# A minibinder against a DUF4625 domain-containing protein

A phenylalanine on a loop of the target, a DUF4625 domain-containing protein, lay against both a strand and a helix of the 84-residue starting minibinder. The site around it consisted mostly of loops, with a mix of acidic, basic and nonpolar side chains.

Target sequence: MKILKYAMVLLFSSSLLSCGGGDDKKVDETKPTISLISPTTTVNITPGGVLNVNALLSDNVKLEEYVVKITYRGSKSVKNVEEFYFNSRSELDAYGNELPVVKGEKSFDLNFDIAVDAFARVGNYNFSISVEDQSGNIVEEMVQFEIVRP

Starting binder: PTVAEVLELIRQARIRVRAARPESPDGYWLVFTLLDDTSKSRKWHKLKVTSAELQAIEDTHYERNRDAEPDAYAAYMAERRARQ

This is the structural model for those sequences.
């Protein structure tokens, strides 16, 4: 009982000291910003094509990470059949190159191309981009677009 | 991998075909990744294929998915017939 009680107090005290120490803003509540330039809802994408991602990212302190995702929005006919998806954490750009890294920057002009799979299912998709700063604040933008048969 | 190996990987749903990019009037660079590759920098493969080999690759994909996506299969077969 005494040991658990002291351990709990020490944990809380350490958190408070960590939060109250140094030059950090106490709980930085200012979210990063995203100005999404592309894609837009008017993008005309075909299977095997290229989707450009262009976004201006900024934070009052420092950026930590962005995550770009593309997911199919339509009804799935079979649980394990997926036509096209993208996740920037595990994928490369349209040319096989590493994606840009934003960690430690205050602002970043994010620009890269995504290869749309040759067999991508036509239909409606969600594009999302989320940005996290080094204080843990997160913002997300979403755009719907359509993959169409040429 | 060879074209035959790519066809088998398509049948087994172990491959993600990223692009088929024209190289000449009758050739393509097939760009793909392997779903079994769990490495963080997953290797991008390139394989030069003919138009006939690309059609076989497309045929194999849509035939594998025929029952699951019958409308997509029908649209593909209509386009395929129109090419001939």
């Amino acid at each position: 009982m005494k040991i658990l009680k002291y351990a709990m107090v020490l944990l809380f005290s350490s958190s408070l000291l960590s939060c109250g120490g140094g030059d950090d803003k106490k709980v930085d509540e200012t979210k990063p910003t995203i100005s999404l330039i592309s894609p837009t809802t008017t993008v005309n994408i075909t299977p095997g094509g290229v989707l450009n991602v262009n976004a201006l990212l900024s934070d009052n302190v420092k950026l930590e990470e962005y995550v770009v995702k593309i997911t199919y929005r339509g009804s799935k006919s079979v649980k394990n059949v997926e036509e096209f998806y993208f996740n920037s954490r595990s994928e490369l750009d349209a040319y096989g190159n590493e994606l840009p890294v934003v960690k430690g920057e205050k602002s970043f002009d994010l620009n890269f191309d995504i290869a749309v799979d040759a067999f991508a299912r036509v239909g409606n998709y969600n594009f999302s981009i989320s940005v996290e700063d080094q204080s843990g604040n997160i913002v997300e933008e979403m755009v719907q677009f359509e993959i169409v048969r040429p | 991998p060879t074209v035959a190996e790519v066809l088998e990987l398509i049948r087994q749903a172990r491959i993600r075909v990223r692009a088929a990019r024209p190289e000449s009037p009758d050739g393509y660079w097939l760009v793909f990744t392997l779903l079994d590759d769990t490495s963080k920098s997953r290797k991008w493969h390139k394989l030069k294929v003919t138009s006939a080999e690309l059609q076989a690759i497309e045929d194999t994909h849509y035939e594998r998915n025929r029952d699951a996506e019958p409308d997509a299969y029908a649209a593909y077969m209509a386009e395929r017939r129109a090419r001939q």

All structures and outcomes here were computed, and no affinity was measured. Each trial made one change to the running best, initially the starting binder.

## The first strand, the second helix and the loop beyond it

R16M, in the binder's first strand, came out far behind in the prediction. Arg16 had formed salt bridges with target Glu91 and Asp117, hydrogen-bonded to the backbone of Tyr85, and rested against Tyr85 and Asp117. The variant could not be placed reliably. Methionine is long but has neither the charge nor the hydrogen-bond donors of arginine, which probably accounted for the loss.

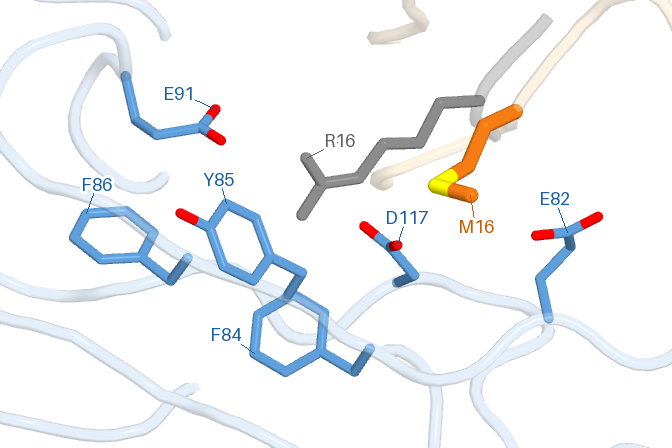
R16M, with the old side chain in gray, the new one in orange, and target residues including Tyr85, Glu91 and Asp117 in blue. The close-ups each come from a single predicted structure, whose polar contacts are dashed; the text goes by what most predictions agree on, which may be fewer bonds.

E69K, in the loop after the binder's second helix, fell behind the running best. Glu69 had made a salt bridge with target Arg121, and the lysine variant had no dependable pose. Putting a positive charge near that arginine may have turned attraction into repulsion.

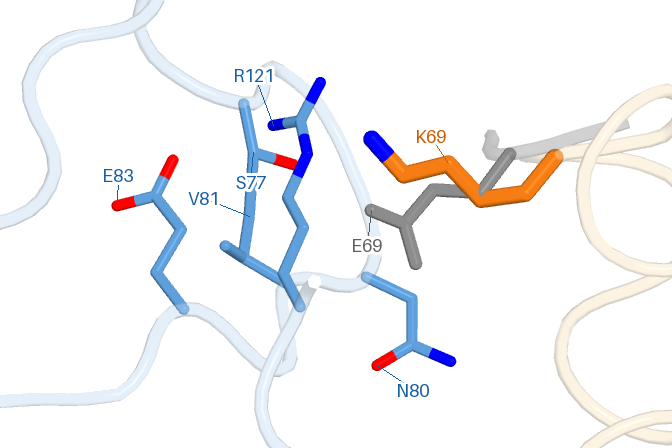
E69K with target Asn80, Val81 and Arg121.

With R21Y, in the first strand, the design came out behind. Binder Arg21 had hydrogen-bonded to the backbone of target Ala94. A rigid tyrosine may be unable to reach the backbone as a flexible arginine can, though the modelled complex was too uncertain to show this.

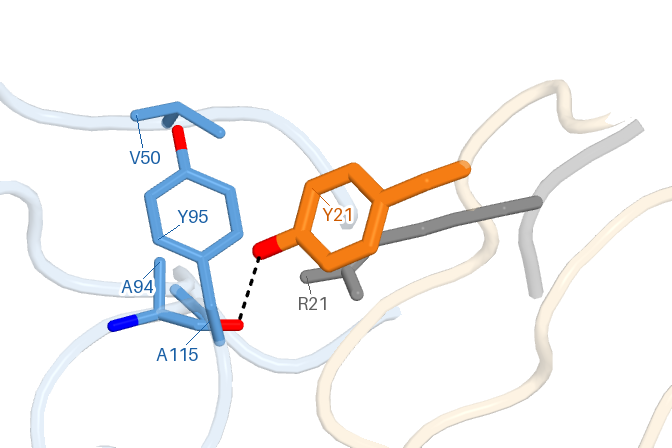
R21Y near target Ala94, Tyr95 and Ala115.

The prediction put E58L, in the second helix, behind. Binder Glu58 had lain against target Phe119, and no trustworthy pose emerged with leucine. Leucine usually suits an aromatic neighbour, so the old contact did not explain the result.

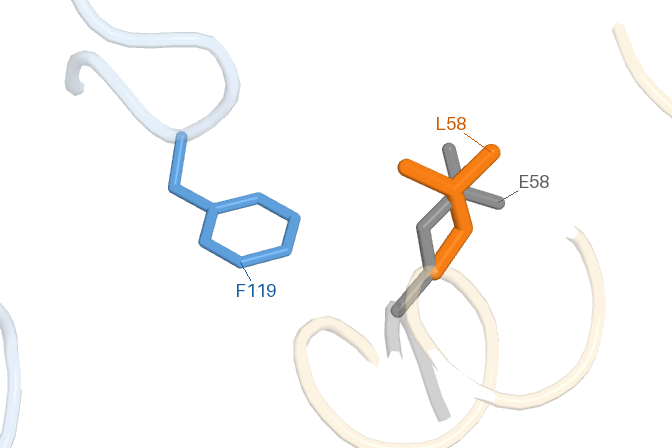
E58L beside target Phe119.

N65T, further along that helix, came out far ahead in the prediction and became the running best. Binder Asn65 had only grazed target Val81, whereas Thr65 packed against it. Elsewhere, binder Trp44 gained contact with target Asp93, and binder Ala75 with target Arg149. Threonine's methyl group plausibly offered the valine a better surface than asparagine's short, polar side chain, although small shifts across the interface may also have contributed.

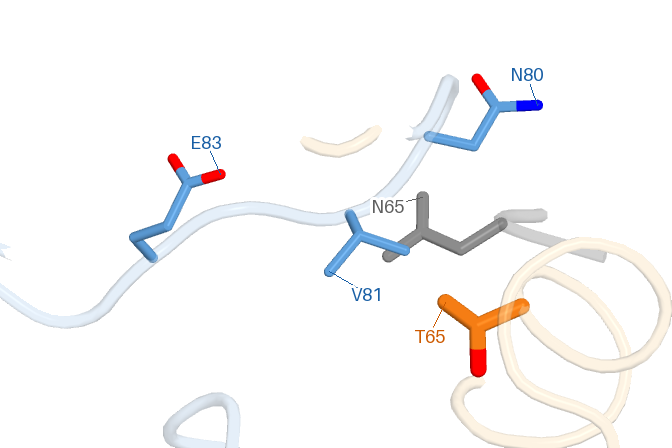
N65T with target Asn80, Val81 and Glu83.

R16M, now made on the design carrying Thr65, finished far behind. Binder Arg16 had still paired with target Glu91 and Asp117 and bonded to the Tyr85 backbone, and methionine again left the binder's placement uncertain. The gain in the helix apparently could not replace this polar network.

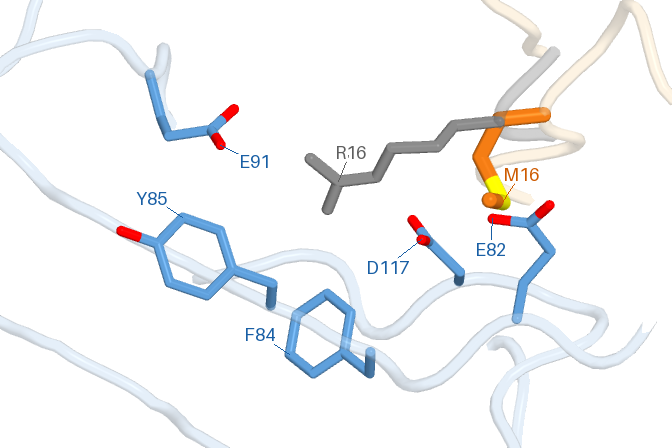
R16M in the Thr65 design, with target Tyr85, Glu91 and Asp117.

E69G left the design behind in the prediction. Binder Glu69 had touched target Val81 and Arg121 and formed a salt bridge with the latter, while glycine made no lasting contact. Binder Arg64, Thr65 and Ala75 also lost contacts with target Asn80, Val81 and Arg149, respectively. New backbone hydrogen bonds, from binder Arg18 to target Ala118 and binder Arg66 to target Asn80, did not compensate, nor did binder Ser41 meeting target Leu92. Glycine may have loosened the end of the helix as well as removing the charge.

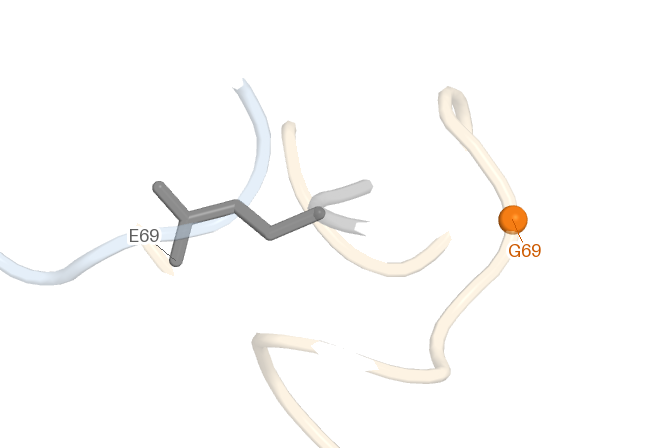
E69G, with the old binder laid onto the new pose and no target residue close enough to draw.

## Around target Ala118, Phe119 and Arg121

H61V, in the second helix, came out far behind. Binder His61 had packed against target Phe119, and valine did so too while also touching target Glu82. Binder Tyr62 left Phe119 and hydrogen-bonded to target Arg149, and the contacts that binder Trp44 and Ala75 had gained with N65T disappeared. A short, branched side chain was probably a poor substitute for a flat ring against the phenylalanine.

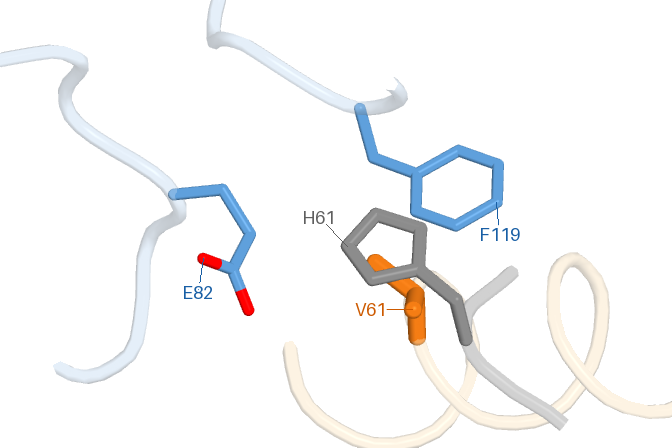
H61V with target Glu82 and Phe119.

Y62A, at the next helix position, ended about level with the running best and was not kept. Binder Tyr62 had leaned on target Phe119, while alanine had no steady partner. Binder Glu58 also lost Phe119, Glu69 lost its salt bridge, and Ala75 parted from target Arg149, while binder His61 gained a hydrogen bond to target Glu82. The tyrosine ring seemed dispensable, perhaps because the new bond offset the losses.

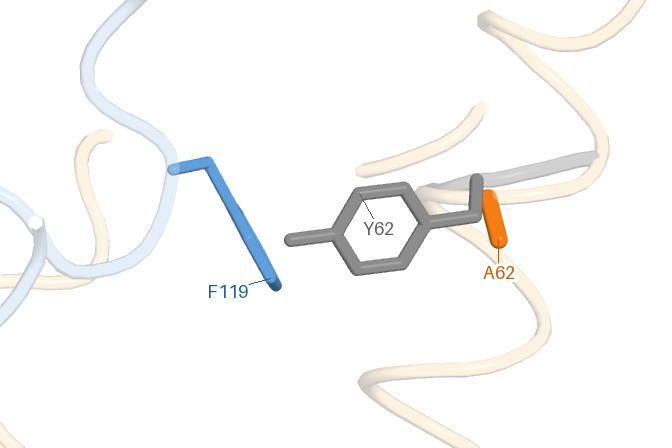
Y62A beside target Phe119.

V17R, in the first strand, landed far behind in the prediction. Binder Val17 had made a backbone-to-backbone hydrogen bond with target Ala118 and nestled against Ala118 and Phe119. The variant took a different pose, with Arg17 against target Val81 and Tyr85 and bonded to the Tyr85 backbone. A long, charged side chain presumably did not fit the original nonpolar spot.

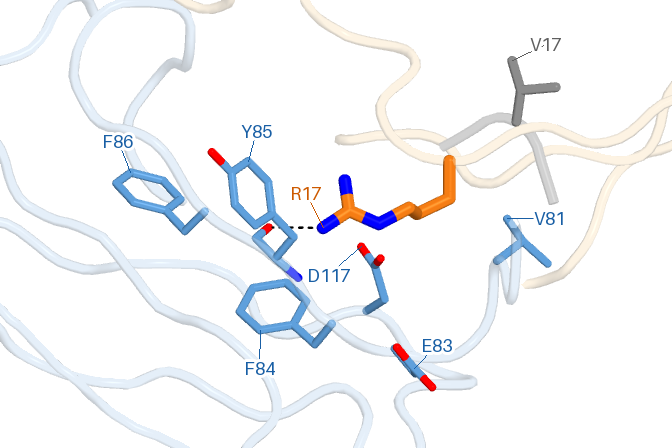
V17R, with the old binder laid onto the new pose, near target Val81, Tyr85 and Asp117.

The prediction placed E69D roughly level, so the binder retained Glu69. Aspartate preserved the salt bridge to target Arg121 but gave up glutamate's packing against Val81 and Arg121, and binder Thr65 lost touch with target Val81. Taken with the lysine and glycine trials, this suggested that negative charge mattered more here than length.

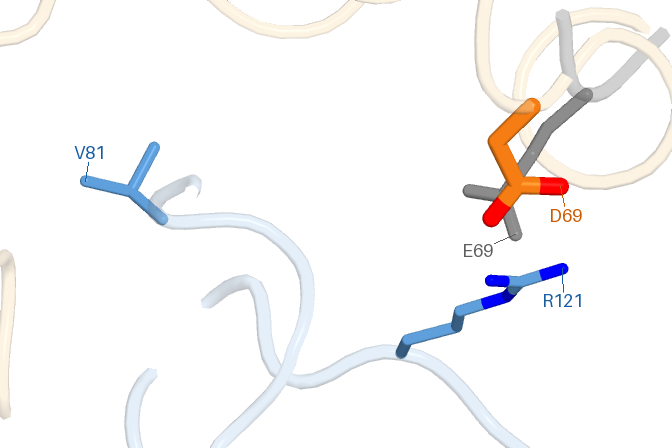
E69D with target Val81 and Arg121.

A20I, in the first strand, came out ahead and was carried forward alongside N65T. Binder Ala20 had made no consistent contact, whereas isoleucine reached target Ala118. The larger side chain, of a kind well suited to strands, probably extended the nonpolar patch that binder Val17 already formed there.

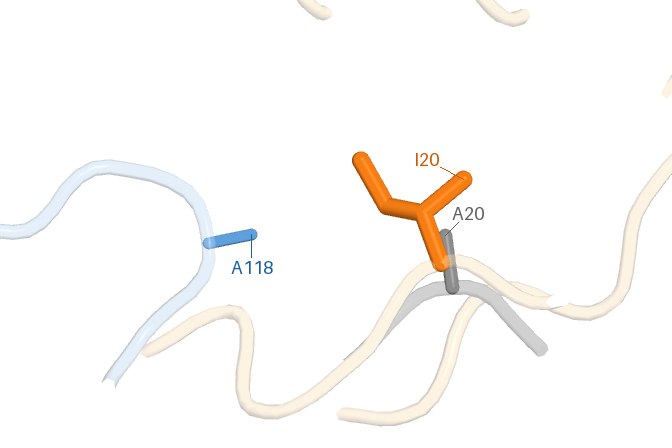
A20I beside target Ala118.

V17I finished about even with the new running best and was set aside. Like valine, binder Ile17 made the backbone hydrogen bond to target Ala118 and packed against Ala118 and Phe119. The position seemed to have room for an extra carbon on a similarly branched side chain, without profiting from it.

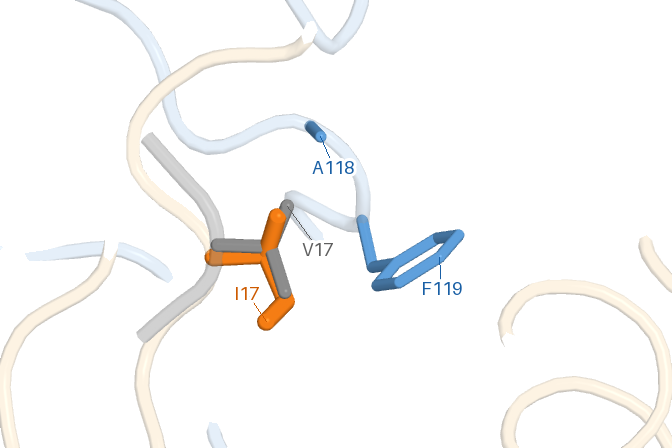
V17I with target Ala118 and Phe119.

## The helix face and the target's acidic patch

T65Q came out about level in the prediction, and Thr65 stayed. Glutamine maintained the packing against target Val81, while binder Glu69 stopped packing against target Arg121. Threonine and glutamine differ in shape, but both met the valine more fully than asparagine had, which may be why they fared alike.

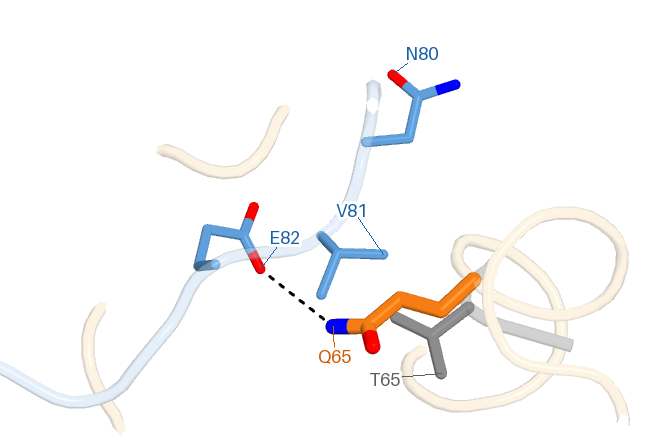
T65Q with target Asn80, Val81 and Glu82.

R16H put the design behind the running best. Binder His16 still touched target Asp117, but lacked arginine's salt bridges to Glu91 and Asp117 and its contacts with Tyr85. Being shorter and mostly uncharged, histidine probably could not span this acidic patch.

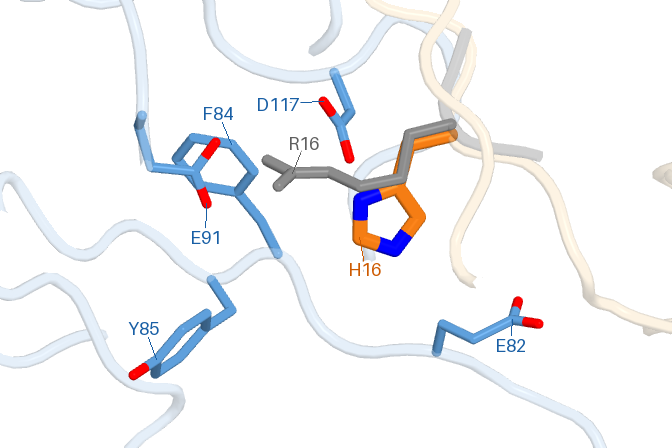
R16H among target Tyr85, Glu91 and Asp117.

With H61I, the design dropped far behind in the prediction. Isoleucine kept histidine's contact with target Phe119, and binder Ile20 now touched that ring too, while binder Glu69 lost its packing against target Arg121. These modest differences did not explain so large a drop. Both isoleucine and valine lack a ring and branch close to the backbone, which helices tolerate poorly, so either feature could have been responsible.

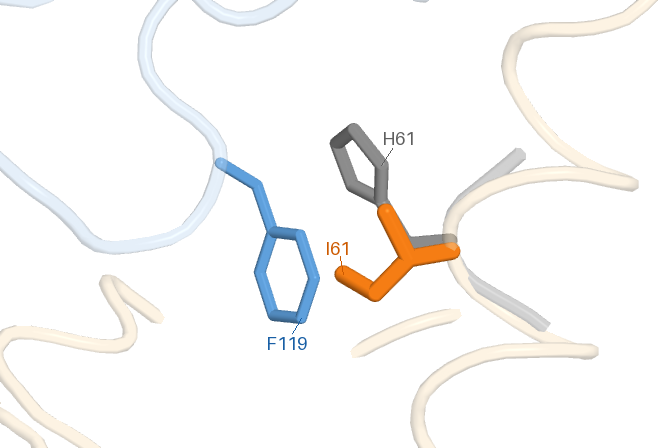
H61I beside target Phe119.

## The edges and centre of the interface

S41P, in a binder loop, came out ahead in the prediction and joined the running best. Ser41 had hydrogen-bonded to target Glu98, whereas proline settled against target Glu91 and Leu92. Binder Lys40 gained packing with target Ser90, binder Arg42 formed a backbone-to-backbone hydrogen bond with that serine, and binder Arg18 bonded to the backbone of target Ala115. Proline restricts the backbone, and may have held the loop in a shape that matched the target.

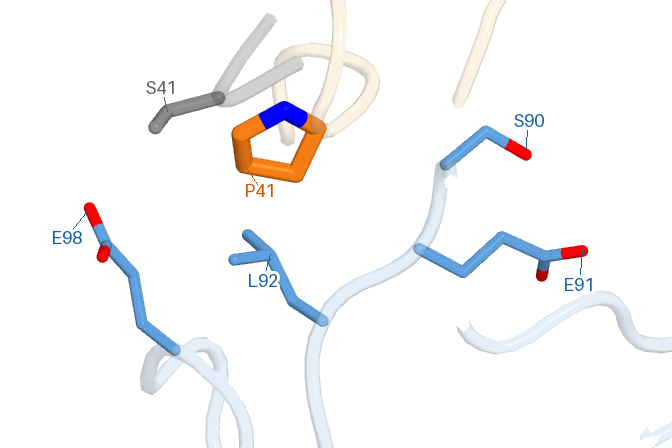
S41P with target Ser90, Glu91, Leu92 and Glu98.

A68I, at the end of the second helix, was roughly level and was not adopted. Binder Ala68 had sat against target Val81, while isoleucine only brushed target Arg121. The added bulk apparently found nothing useful to fill.

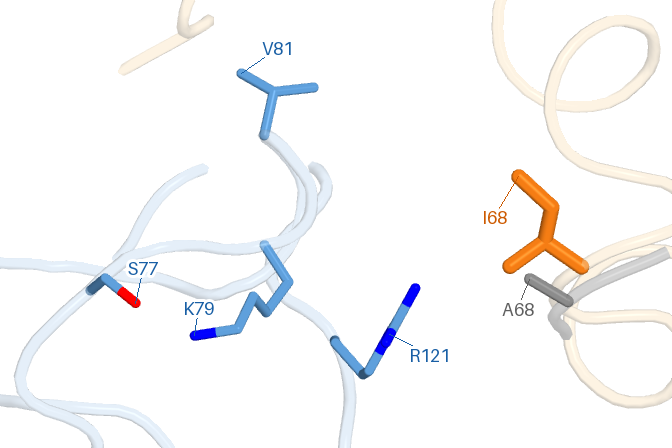
A68I near target Lys79, Val81 and Arg121.

V17Y came out far behind the running best. Binder Tyr17 still touched target Phe119 but lost valine's backbone hydrogen bond and packing with Ala118. Binder Arg16, Ile57 and Glu69 lost packing against target Asp117, Phe119 and Arg121, respectively, although binder Arg42 gained a hydrogen bond to target Ser90 and Glu69 met target Val81. The bulky ring probably pushed the strand away from the target backbone.

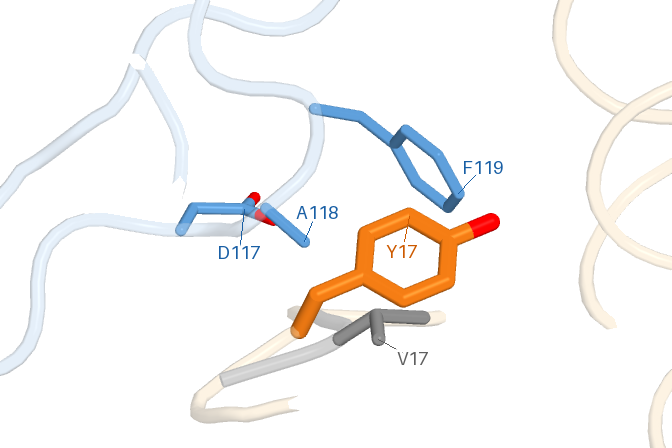
V17Y with target Asp117, Ala118 and Phe119.

## The whole interface

The best design overall was N65T/A20I/S41P. It came out far ahead of the start in the prediction, and its interface was modelled with confidence.

Final binder: PTVAEVLELIRQARIRVRAIRPESPDGYWLVFTLLDDTSKPRKWHKLKVTSAELQAIEDTHYERTRDAEPDAYAAYMAERRARQ

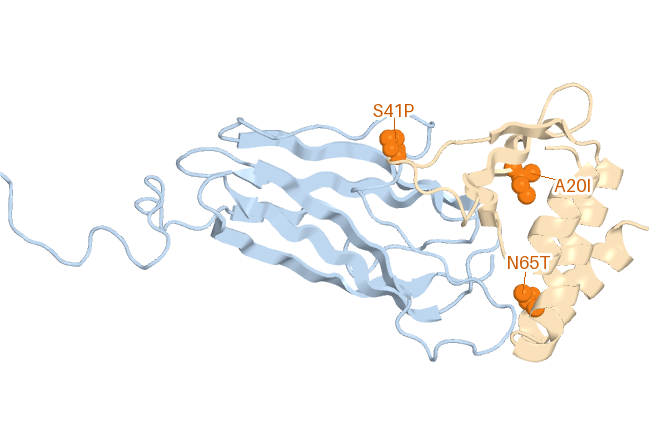
The whole final complex, with the target in pale blue, the binder in pale orange, and side chains that differ from the start as orange spheres.

Against this target, the predictions favored an interface carried by binder positions 16, 17 and 61. Position 16 called for arginine, bridging target Glu91 and Asp117 and reaching the Tyr85 backbone. Position 17 needed a compact, branched nonpolar residue, valine or isoleucine, that preserved the backbone bond to target Ala118. At position 61, histidine against target Phe119 was strongly preferred to valine or isoleucine.

Around that core, the predictions favored isoleucine at binder position 20 against target Ala118, proline at 41 against target Glu91 and Leu92, and an acidic residue at 69 near target Arg121. Threonine or glutamine served at 65, although its contact with target Val81 did not persist in the final model. Binder Arg21 and Glu58 each did better than the only replacement tried, while position 62 tolerated alanine and 68 tolerated isoleucine.

The changes to avoid, on these predictions, were removing the positive charge at binder position 16, placing a long or bulky residue at 17, exchanging the ring at 61 for a branched aliphatic side chain, and removing or reversing the negative charge at 69.